# Side-chain replacements in a nanobody against a DUF7674 protein

A helical surface that mixes nonpolar side chains with charged and hydroxyl-bearing ones poses a double problem: a binder must cover the former while compensating the latter for any water it displaces. The site considered here, on a DUF7674 domain-containing protein from *Dyadobacter*, is of this kind.

Target sequence: MRRKVKQGIYKQMQKFADLTRTMITTGKLDRAKKCFSIVESLYITGNAQTKSAISNVYIYSVSGVLEINHLNIEKLFPNTLKKEYIKQINAS

Starting nanobody: EVQLVESGGGLVQPGRSLTLSCAASGFTFSDYGMGWYRQAPGKQRELVAAIFDEMIFAADSVKGRFTISRDNAKNSIYLQMNSLRPEDTALYYCAAWNSDTQRPYWGQGTQVTVSS

Predicted complex (target, then binder):
Amino acid sequence: MRRKVKQGIYKQMQKFADLTRTMITTGKLDRAKKCFSIVESLYITGNAQTKSAISNVYIYSVSGVLEINHLNIEKLFPNTLKKEYIKQINAS
Amino acid sequence: EVQLVESGGGLVQPGRSLTLSCAASGFTFSDYGMGWYRQAPGKQRELVAAIFDEMIFAADSVKGRFTISRDNAKNSIYLQMNSLRPEDTALYYCAAWNSDTQRPYWGQGTQVTVSS
């Protein structure tokens, strides 16, 4: 039996988070918002593993850079990503 | 006016290949994320693949078989579909996103039917 590895979707979300963070830190907020919309679509149509990767990798990483840059996450995130972000901050 | 026109669908046998095309107009093409959705009868529309800058997504069900690509000079995206299976039968839609829309723009769709 081959060992099960969490690599596909988690690696995709890490790459997406890295690209989105670069857009934010270089002032390309309009492009970053397009990334948010794509990732929200992935969340809505994704299975449990996809949803988990988006929450634990993408939202966690991107919200951190938005916070450090004093950007209003609740205004910038689409509804589903915003709800997941709120769950994360309420759990801490 | 935003316009997305899909083409390339058809009836094919399992294991065969098809290439879908989507020609876009009415917006600055390079500023939009683009993607392919599909909807099988009785099911919800699902995202199959997406492309924006260096971001490329493929759903697990099609990863390794379907490849999305983008040609900004032709204002087009493509979906190369290899090793087609009956469960890939669906209406395939082109979609476009930007930061200013609450919903993606949709094409009319192109039918792909995989059957013996």

All structures are computed, and effects on binding are judged by a model's score for the interface, not by experiment. Numbering runs sequentially along each chain and follows no antibody scheme.

At the start, the binder's CDR1 meets target Arg31 and Lys34, CDR2 covers target Phe16, Cys35, Ile38 and Leu42, and CDR3 touches target Lys33, Lys34 and Ile38. Each step makes one replacement in the parent, the best design so far.

## Phenylalanine in place of Pro104

The first step puts phenylalanine in place of Pro104, a CDR3 residue with no consistent target contact. The variant is far superior by the score and becomes the parent. The ring rests on target Thr45, which the binder's framework Tyr37 now also touches and hydrogen-bonds, so the gain probably comes from extending the interface.

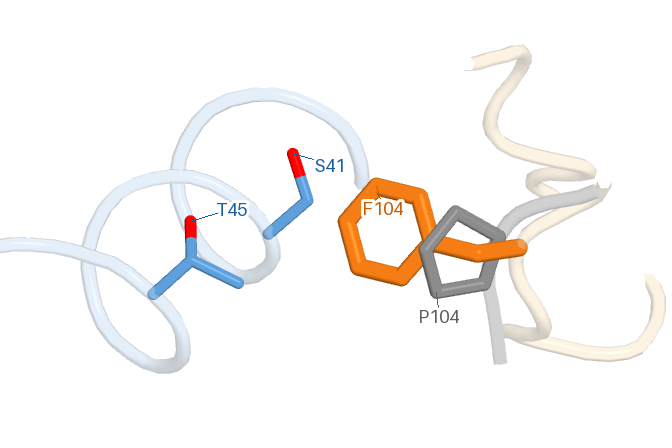
Phenylalanine (orange) in place of Pro104 (gray) near target Ser41 and Thr45 (blue), with the old binder overlaid on the new pose. Each close-up shows one of several predicted models, with close polar atoms joined by dashes; the discussion ignores those that don't recur across predictions.

## Tyrosine in place of Phe52

In CDR2, Phe52 lies against target Arg31, Lys34, Cys35 and Ile38. Tyrosine in its place is far inferior, and the parent stands. The ring keeps only Lys34 and Ile38, while binder Ser30 and Asp31 lose their bonds to target Arg31. The added hydroxyl may not fit without shifting the neighbouring loop.

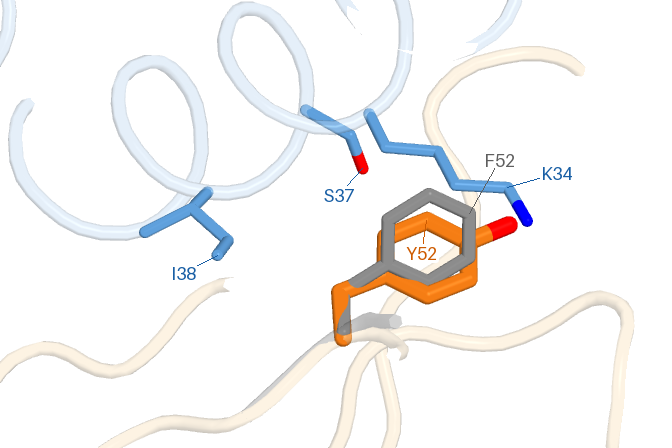
Tyrosine in place of Phe52 near target Lys34, Ser37 and Ile38, with the old binder overlaid on the new pose.

## Tyrosine in place of Trp97

Trp97 of CDR3 hydrogen-bonds to target Ser37 and also touches Ile38 and Ser41. With tyrosine here the design is superior by the score, and the new parent carries both Tyr97 and Phe104. The tyrosine hydrogen-bonds to target Glu40 and lies along Ser41 and Ile44, while binder Ser99 and Gln102 reach target Pro78 and Asn79, respectively. A phenol plausibly suits this spot by combining packing with a donor for the carboxylate.

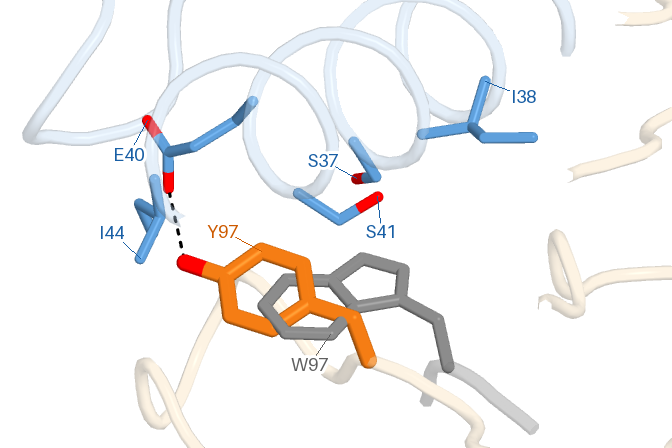
Tyrosine in place of Trp97, with target Ser37, Glu40, Ser41 and Ile44.

## Phenylalanine in place of Met55

The binder's Met55, in CDR2, touches target Phe16 and Cys35. Its replacement by phenylalanine proves inferior and is dropped. The ring keeps Phe16 but trades Cys35 for target Ile38 and Val39, suggesting that a flexible chain fits this nonpolar patch better than a rigid ring.

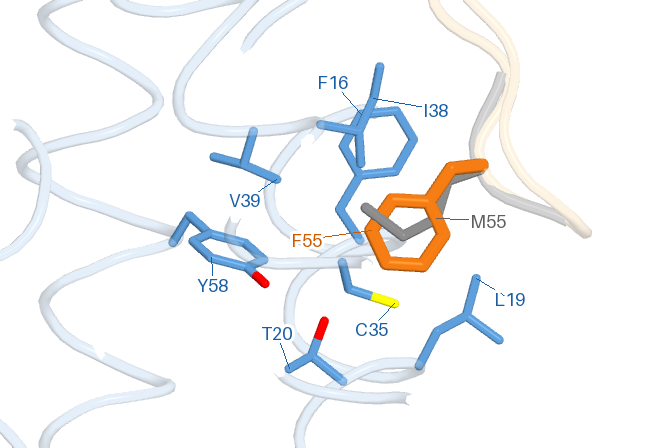
Phenylalanine in place of Met55, with target Phe16, Cys35, Ile38 and Val39.

## Threonine in place of Gly33

Gly33 of CDR1 only grazes target Ile38. Threonine in its place is inferior to the parent. It does pack against Ile38, but binder Ser30, Asp31 and Phe52 all lose target Arg31, as though the added bulk displaces them.

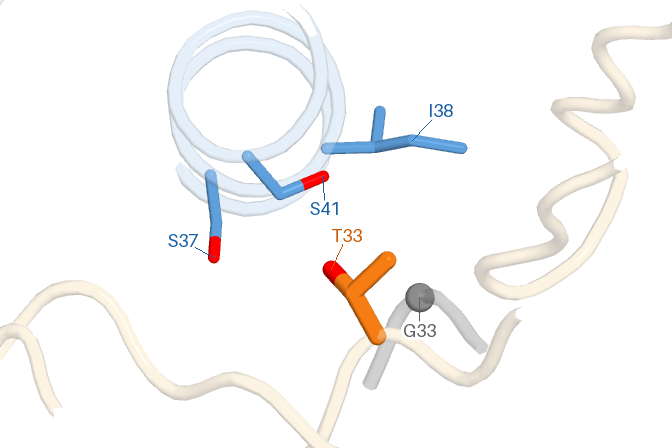
Threonine in place of Gly33, beside target Ser37, Ile38 and Ser41.

## Tyrosine in place of Phe52, alongside Tyr97

This step repeats tyrosine in place of Phe52, whose ring still touches target Arg31, Lys34, Cys35 and Ile38 in the current parent. By the score, the result is inferior. Again the ring retains only Lys34 and Ile38, and CDR1 releases target Arg31. New salt bridges, from binder Asp53 to target Lys34 and binder Glu54 to target Arg31, apparently do not compensate.

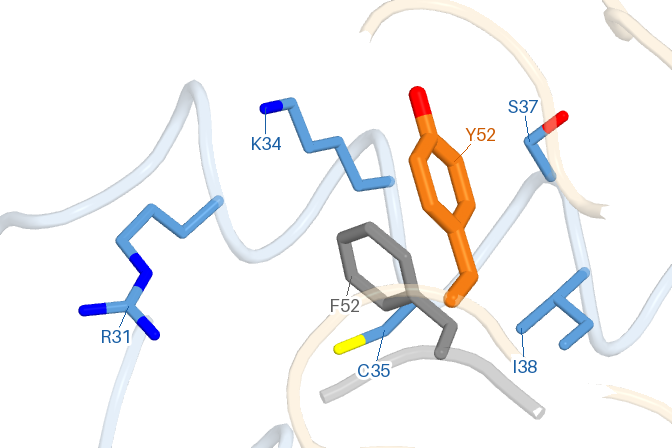
Tyrosine in place of Phe52, with target Arg31, Lys34, Cys35 and Ile38.

## Arginine in place of Asp31

The binder's Asp31 forms a salt bridge with target Arg31 and touches target Lys34. Reversing its charge with arginine gives a far inferior design. The new side chain finds no lasting partner, and binder Ser30 and Phe52 lose target Arg31 too. Repulsion from this basic patch is the likely cause.

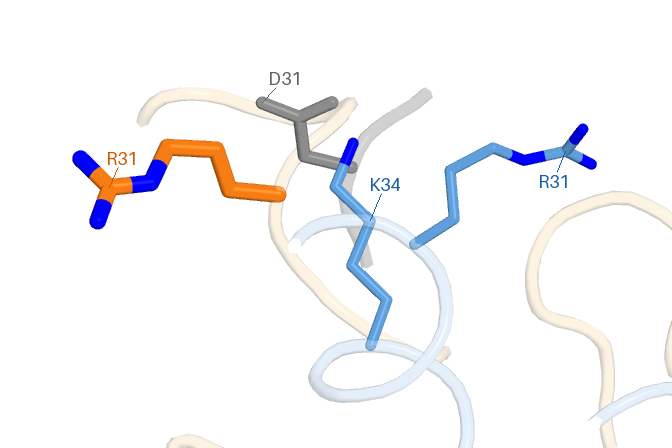
Arginine in place of binder Asp31, with target Arg31 and Lys34.

## Histidine in place of Phe57

Phe57 of CDR2 sits among target Ile9, Met13, Phe16, Leu42 and Thr50. Histidine in its place is inferior by the score. It hydrogen-bonds to target Gln12 but keeps only Leu42 of the former partners, so the smaller, more polar ring seems a poorer match for this largely hydrophobic cluster.

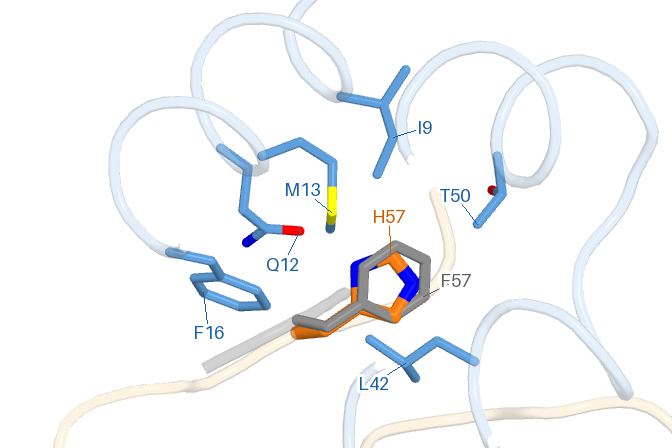
Histidine in place of Phe57, with target Gln12, Phe16 and Leu42.

## Glutamate in place of Phe57

The next step sets glutamate in place of Phe57, within the same cluster. This variant is far inferior to the parent. It touches target Phe16 and Leu42 but loses Ile9, Met13 and Thr50, and probably also pays for stripping water from a charge.

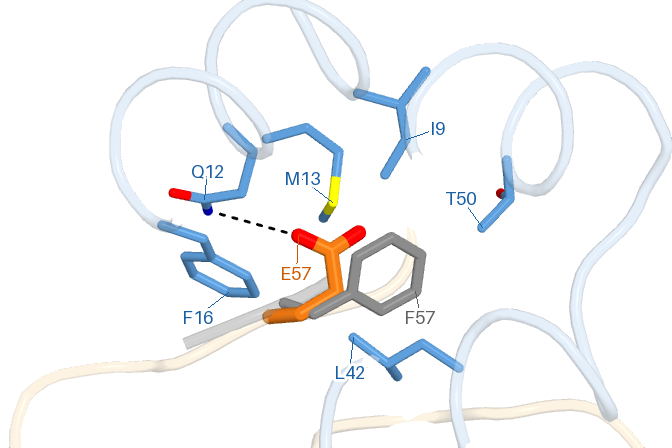
Glutamate in place of Phe57, with target Ile9, Met13, Phe16 and Leu42.

## Leucine in place of Phe104

In the parent, Phe104 covers target Ser41, Ile44 and Thr45. Leucine there is inferior by a wide margin. It makes no persistent contact, and binder Tyr97 loses target Glu40 and Ile44. Hydrophobicity alone appears insufficient: the ring may both reach the helix and hold Tyr97 in position.

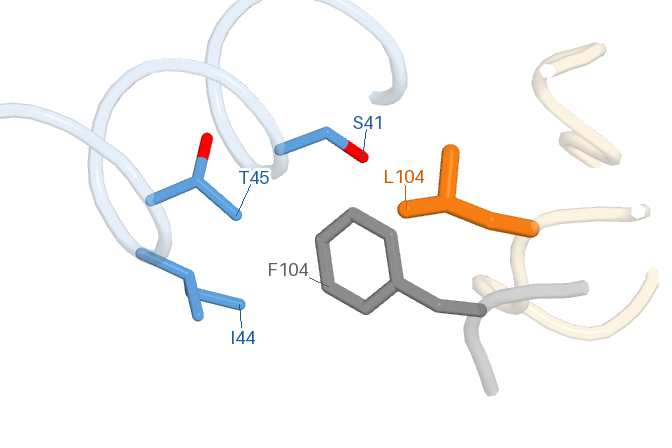
Leucine in place of Phe104, with target Ser41, Ile44 and Thr45.

## Aspartate in place of Gly33

Aspartate now goes in place of Gly33, the binder residue that just brushes target Ile38. The design is far inferior by the score. Although the aspartate hydrogen-bonds to target Ser37 and packs against Ile38, binder Ser30, Asp31 and Phe52 lose target Arg31, as with threonine. Partial burial of a charge may compound the crowding.

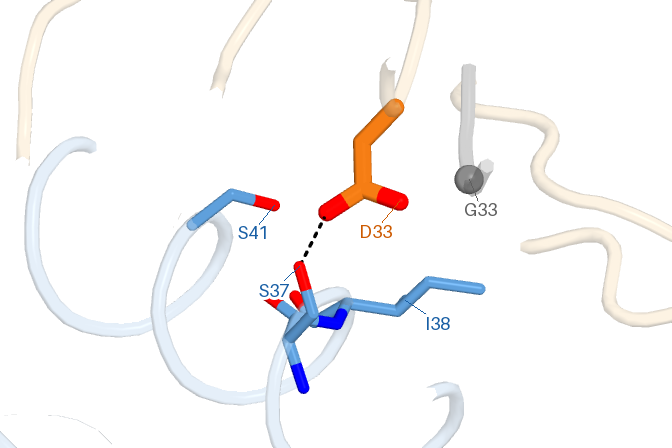
Aspartate in place of Gly33, beside target Ser37, Ile38 and Ser41.

## Arginine in place of Ser99

Ser99 of CDR3 hydrogen-bonds to target Ser37 and touches Pro78. Replacement by arginine leaves the design far inferior. The arginine still touches both, but exchanges that hydrogen bond for others to the backbone of target Lys33 and Leu76. The contacts do not readily explain so large a drop, though confining a long, charged chain may be costly.

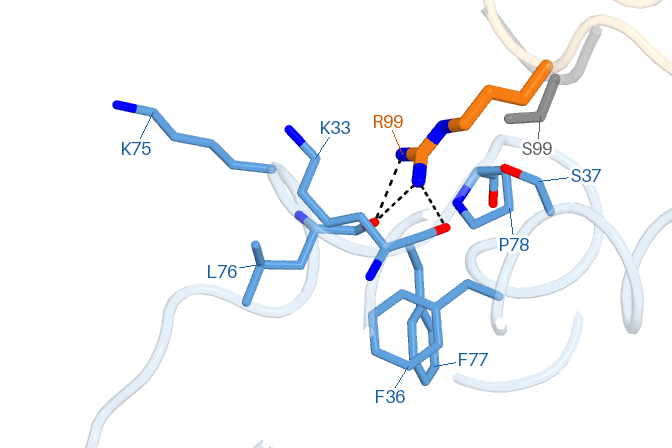
Arginine in place of Ser99, with target Lys33, Ser37, Leu76 and Pro78.

## Glutamine in place of Phe57

Glutamine in place of Phe57 offers a neutral amide to the ring's target partners, Ile9, Met13, Phe16, Leu42 and Thr50. By the score it is far inferior. Like glutamate, it retains only Phe16 and Leu42, which suggests that losing the ring is damaging even without added charge.

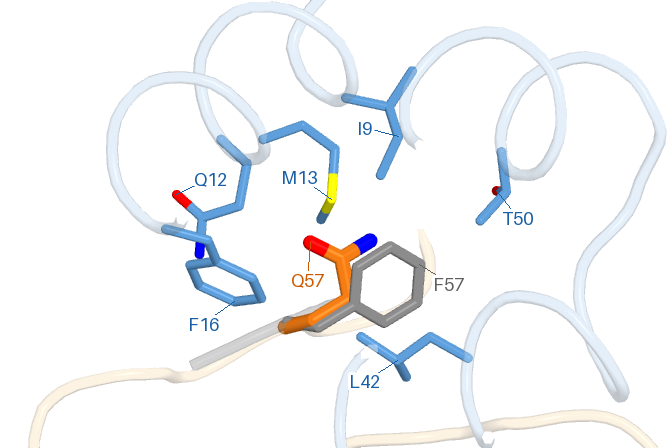
Glutamine in place of Phe57, with target Ile9, Met13, Phe16 and Leu42.

## Glycine in place of Tyr97

The binder's Tyr97 engages target Glu40, Ser41 and Ile44. With glycine in its place, the variant is far inferior to the parent. The position loses its hold on the target, and a new salt bridge from binder Asp100 to target Lys34 seems unable to make up for the missing phenol.

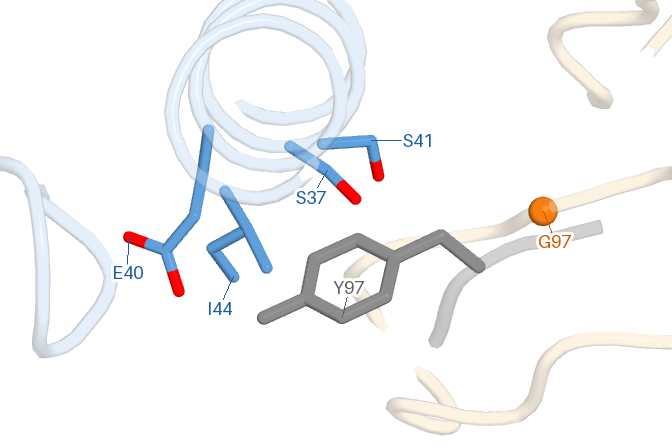
Glycine in place of Tyr97, with target Glu40, Ser41 and Ile44.

## Asparagine in place of Tyr97

Asparagine in place of Tyr97 puts a short amide where the phenol bonds to target Glu40. The outcome is inferior by the score. Asparagine hydrogen-bonds to target Ser41 and touches Ile38, perhaps explaining why it costs less than glycine, but reaches neither Glu40 nor Ile44.

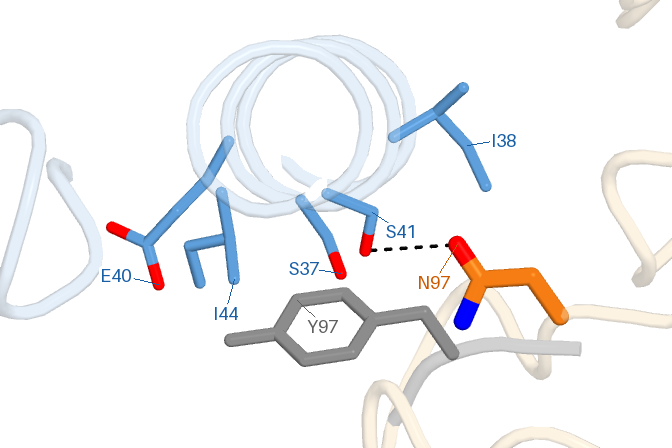
Asparagine in place of Tyr97, with target Ile38, Glu40, Ser41 and Ile44.

## Proline in place of Ile56

Ile56 of CDR2 makes only glancing contact with target Gln12 and Phe16. Proline here is far inferior. Its own contacts are equally faint, but its neighbours take new partners, and binder Ser30, Asp31 and Phe52 lose target Arg31. Proline's constrained backbone probably reshapes the loop.

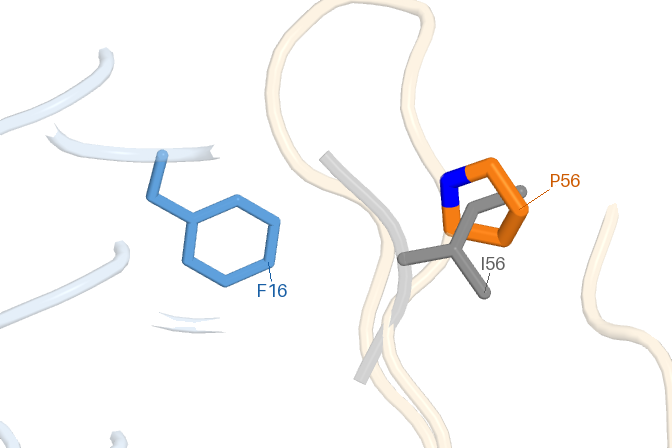
Proline in place of Ile56, near target Phe16.

## Tyrosine in place of Glu54

The binder's Glu54 rests on target Leu19. Tyrosine in its place is inferior by a large margin. The ring scarcely meets Leu19, binder Ser30 loses its hydrogen bond to target Arg31, and binder Phe57 leaves target Thr50. Removing an acid near the basic patch may contribute, though the contacts give only a partial explanation.

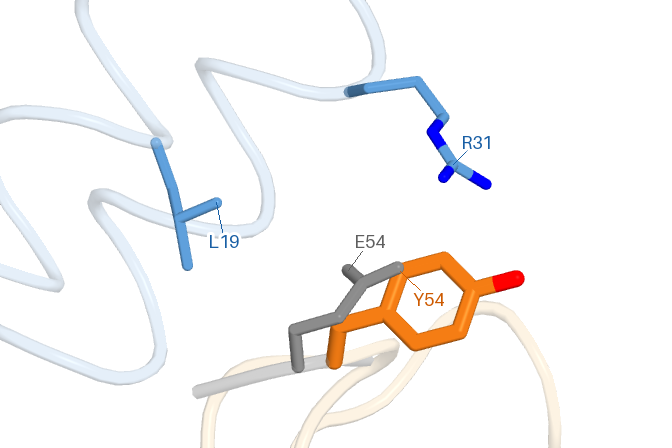
Tyrosine in place of Glu54, with target Leu19 and Arg31.

## The design with Tyr97 and Phe104

The best design carries phenylalanine in place of Pro104 and tyrosine in place of Trp97. It is far superior to the start by the score, and its interface is predicted with confidence.

Final sequence: EVQLVESGGGLVQPGRSLTLSCAASGFTFSDYGMGWYRQAPGKQRELVAAIFDEMIFAADSVKGRFTISRDNAKNSIYLQMNSLRPEDTALYYCAAYNSDTQRFYWGQGTQVTVSS

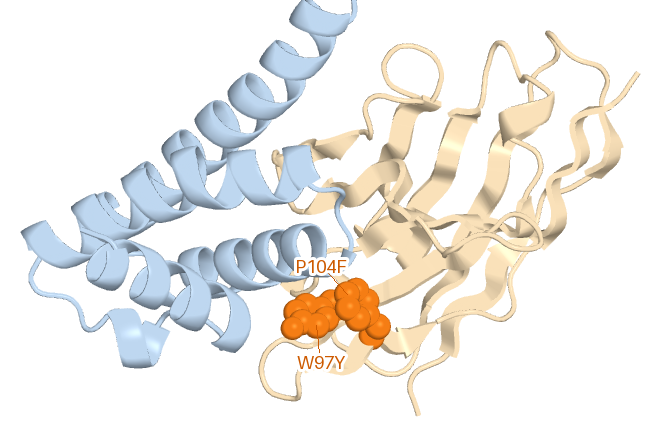
The final complex, with the target pale blue, the binder pale orange and the replaced side chains, Tyr97 and Phe104, as orange spheres.

The predictions favor aromatic side chains matched to their surroundings. On the binder, Phe52 lies against target Cys35 and Ile38, Phe57 occupies the cluster around target Phe16 and Leu42, and Phe104 covers target Ile44 and Thr45. Binder position 97 is best served, among the residues tried, by tyrosine, whose hydroxyl reaches target Glu40. Flexible Met55 and small Ser99 complete the binder's packing.

They also favor acidic residues facing the basic patch, where binder Asp31 and Asp53 pair with target Arg31; many inferior variants lose the link between CDR1 and this arginine. In the binder, the predictions argue against positive charge at 31, added bulk at 33, tyrosine at 52 or 54, phenylalanine at 55, proline at 56, polar residues at 57, arginine at 99, and smaller, nonaromatic side chains at 97 or 104.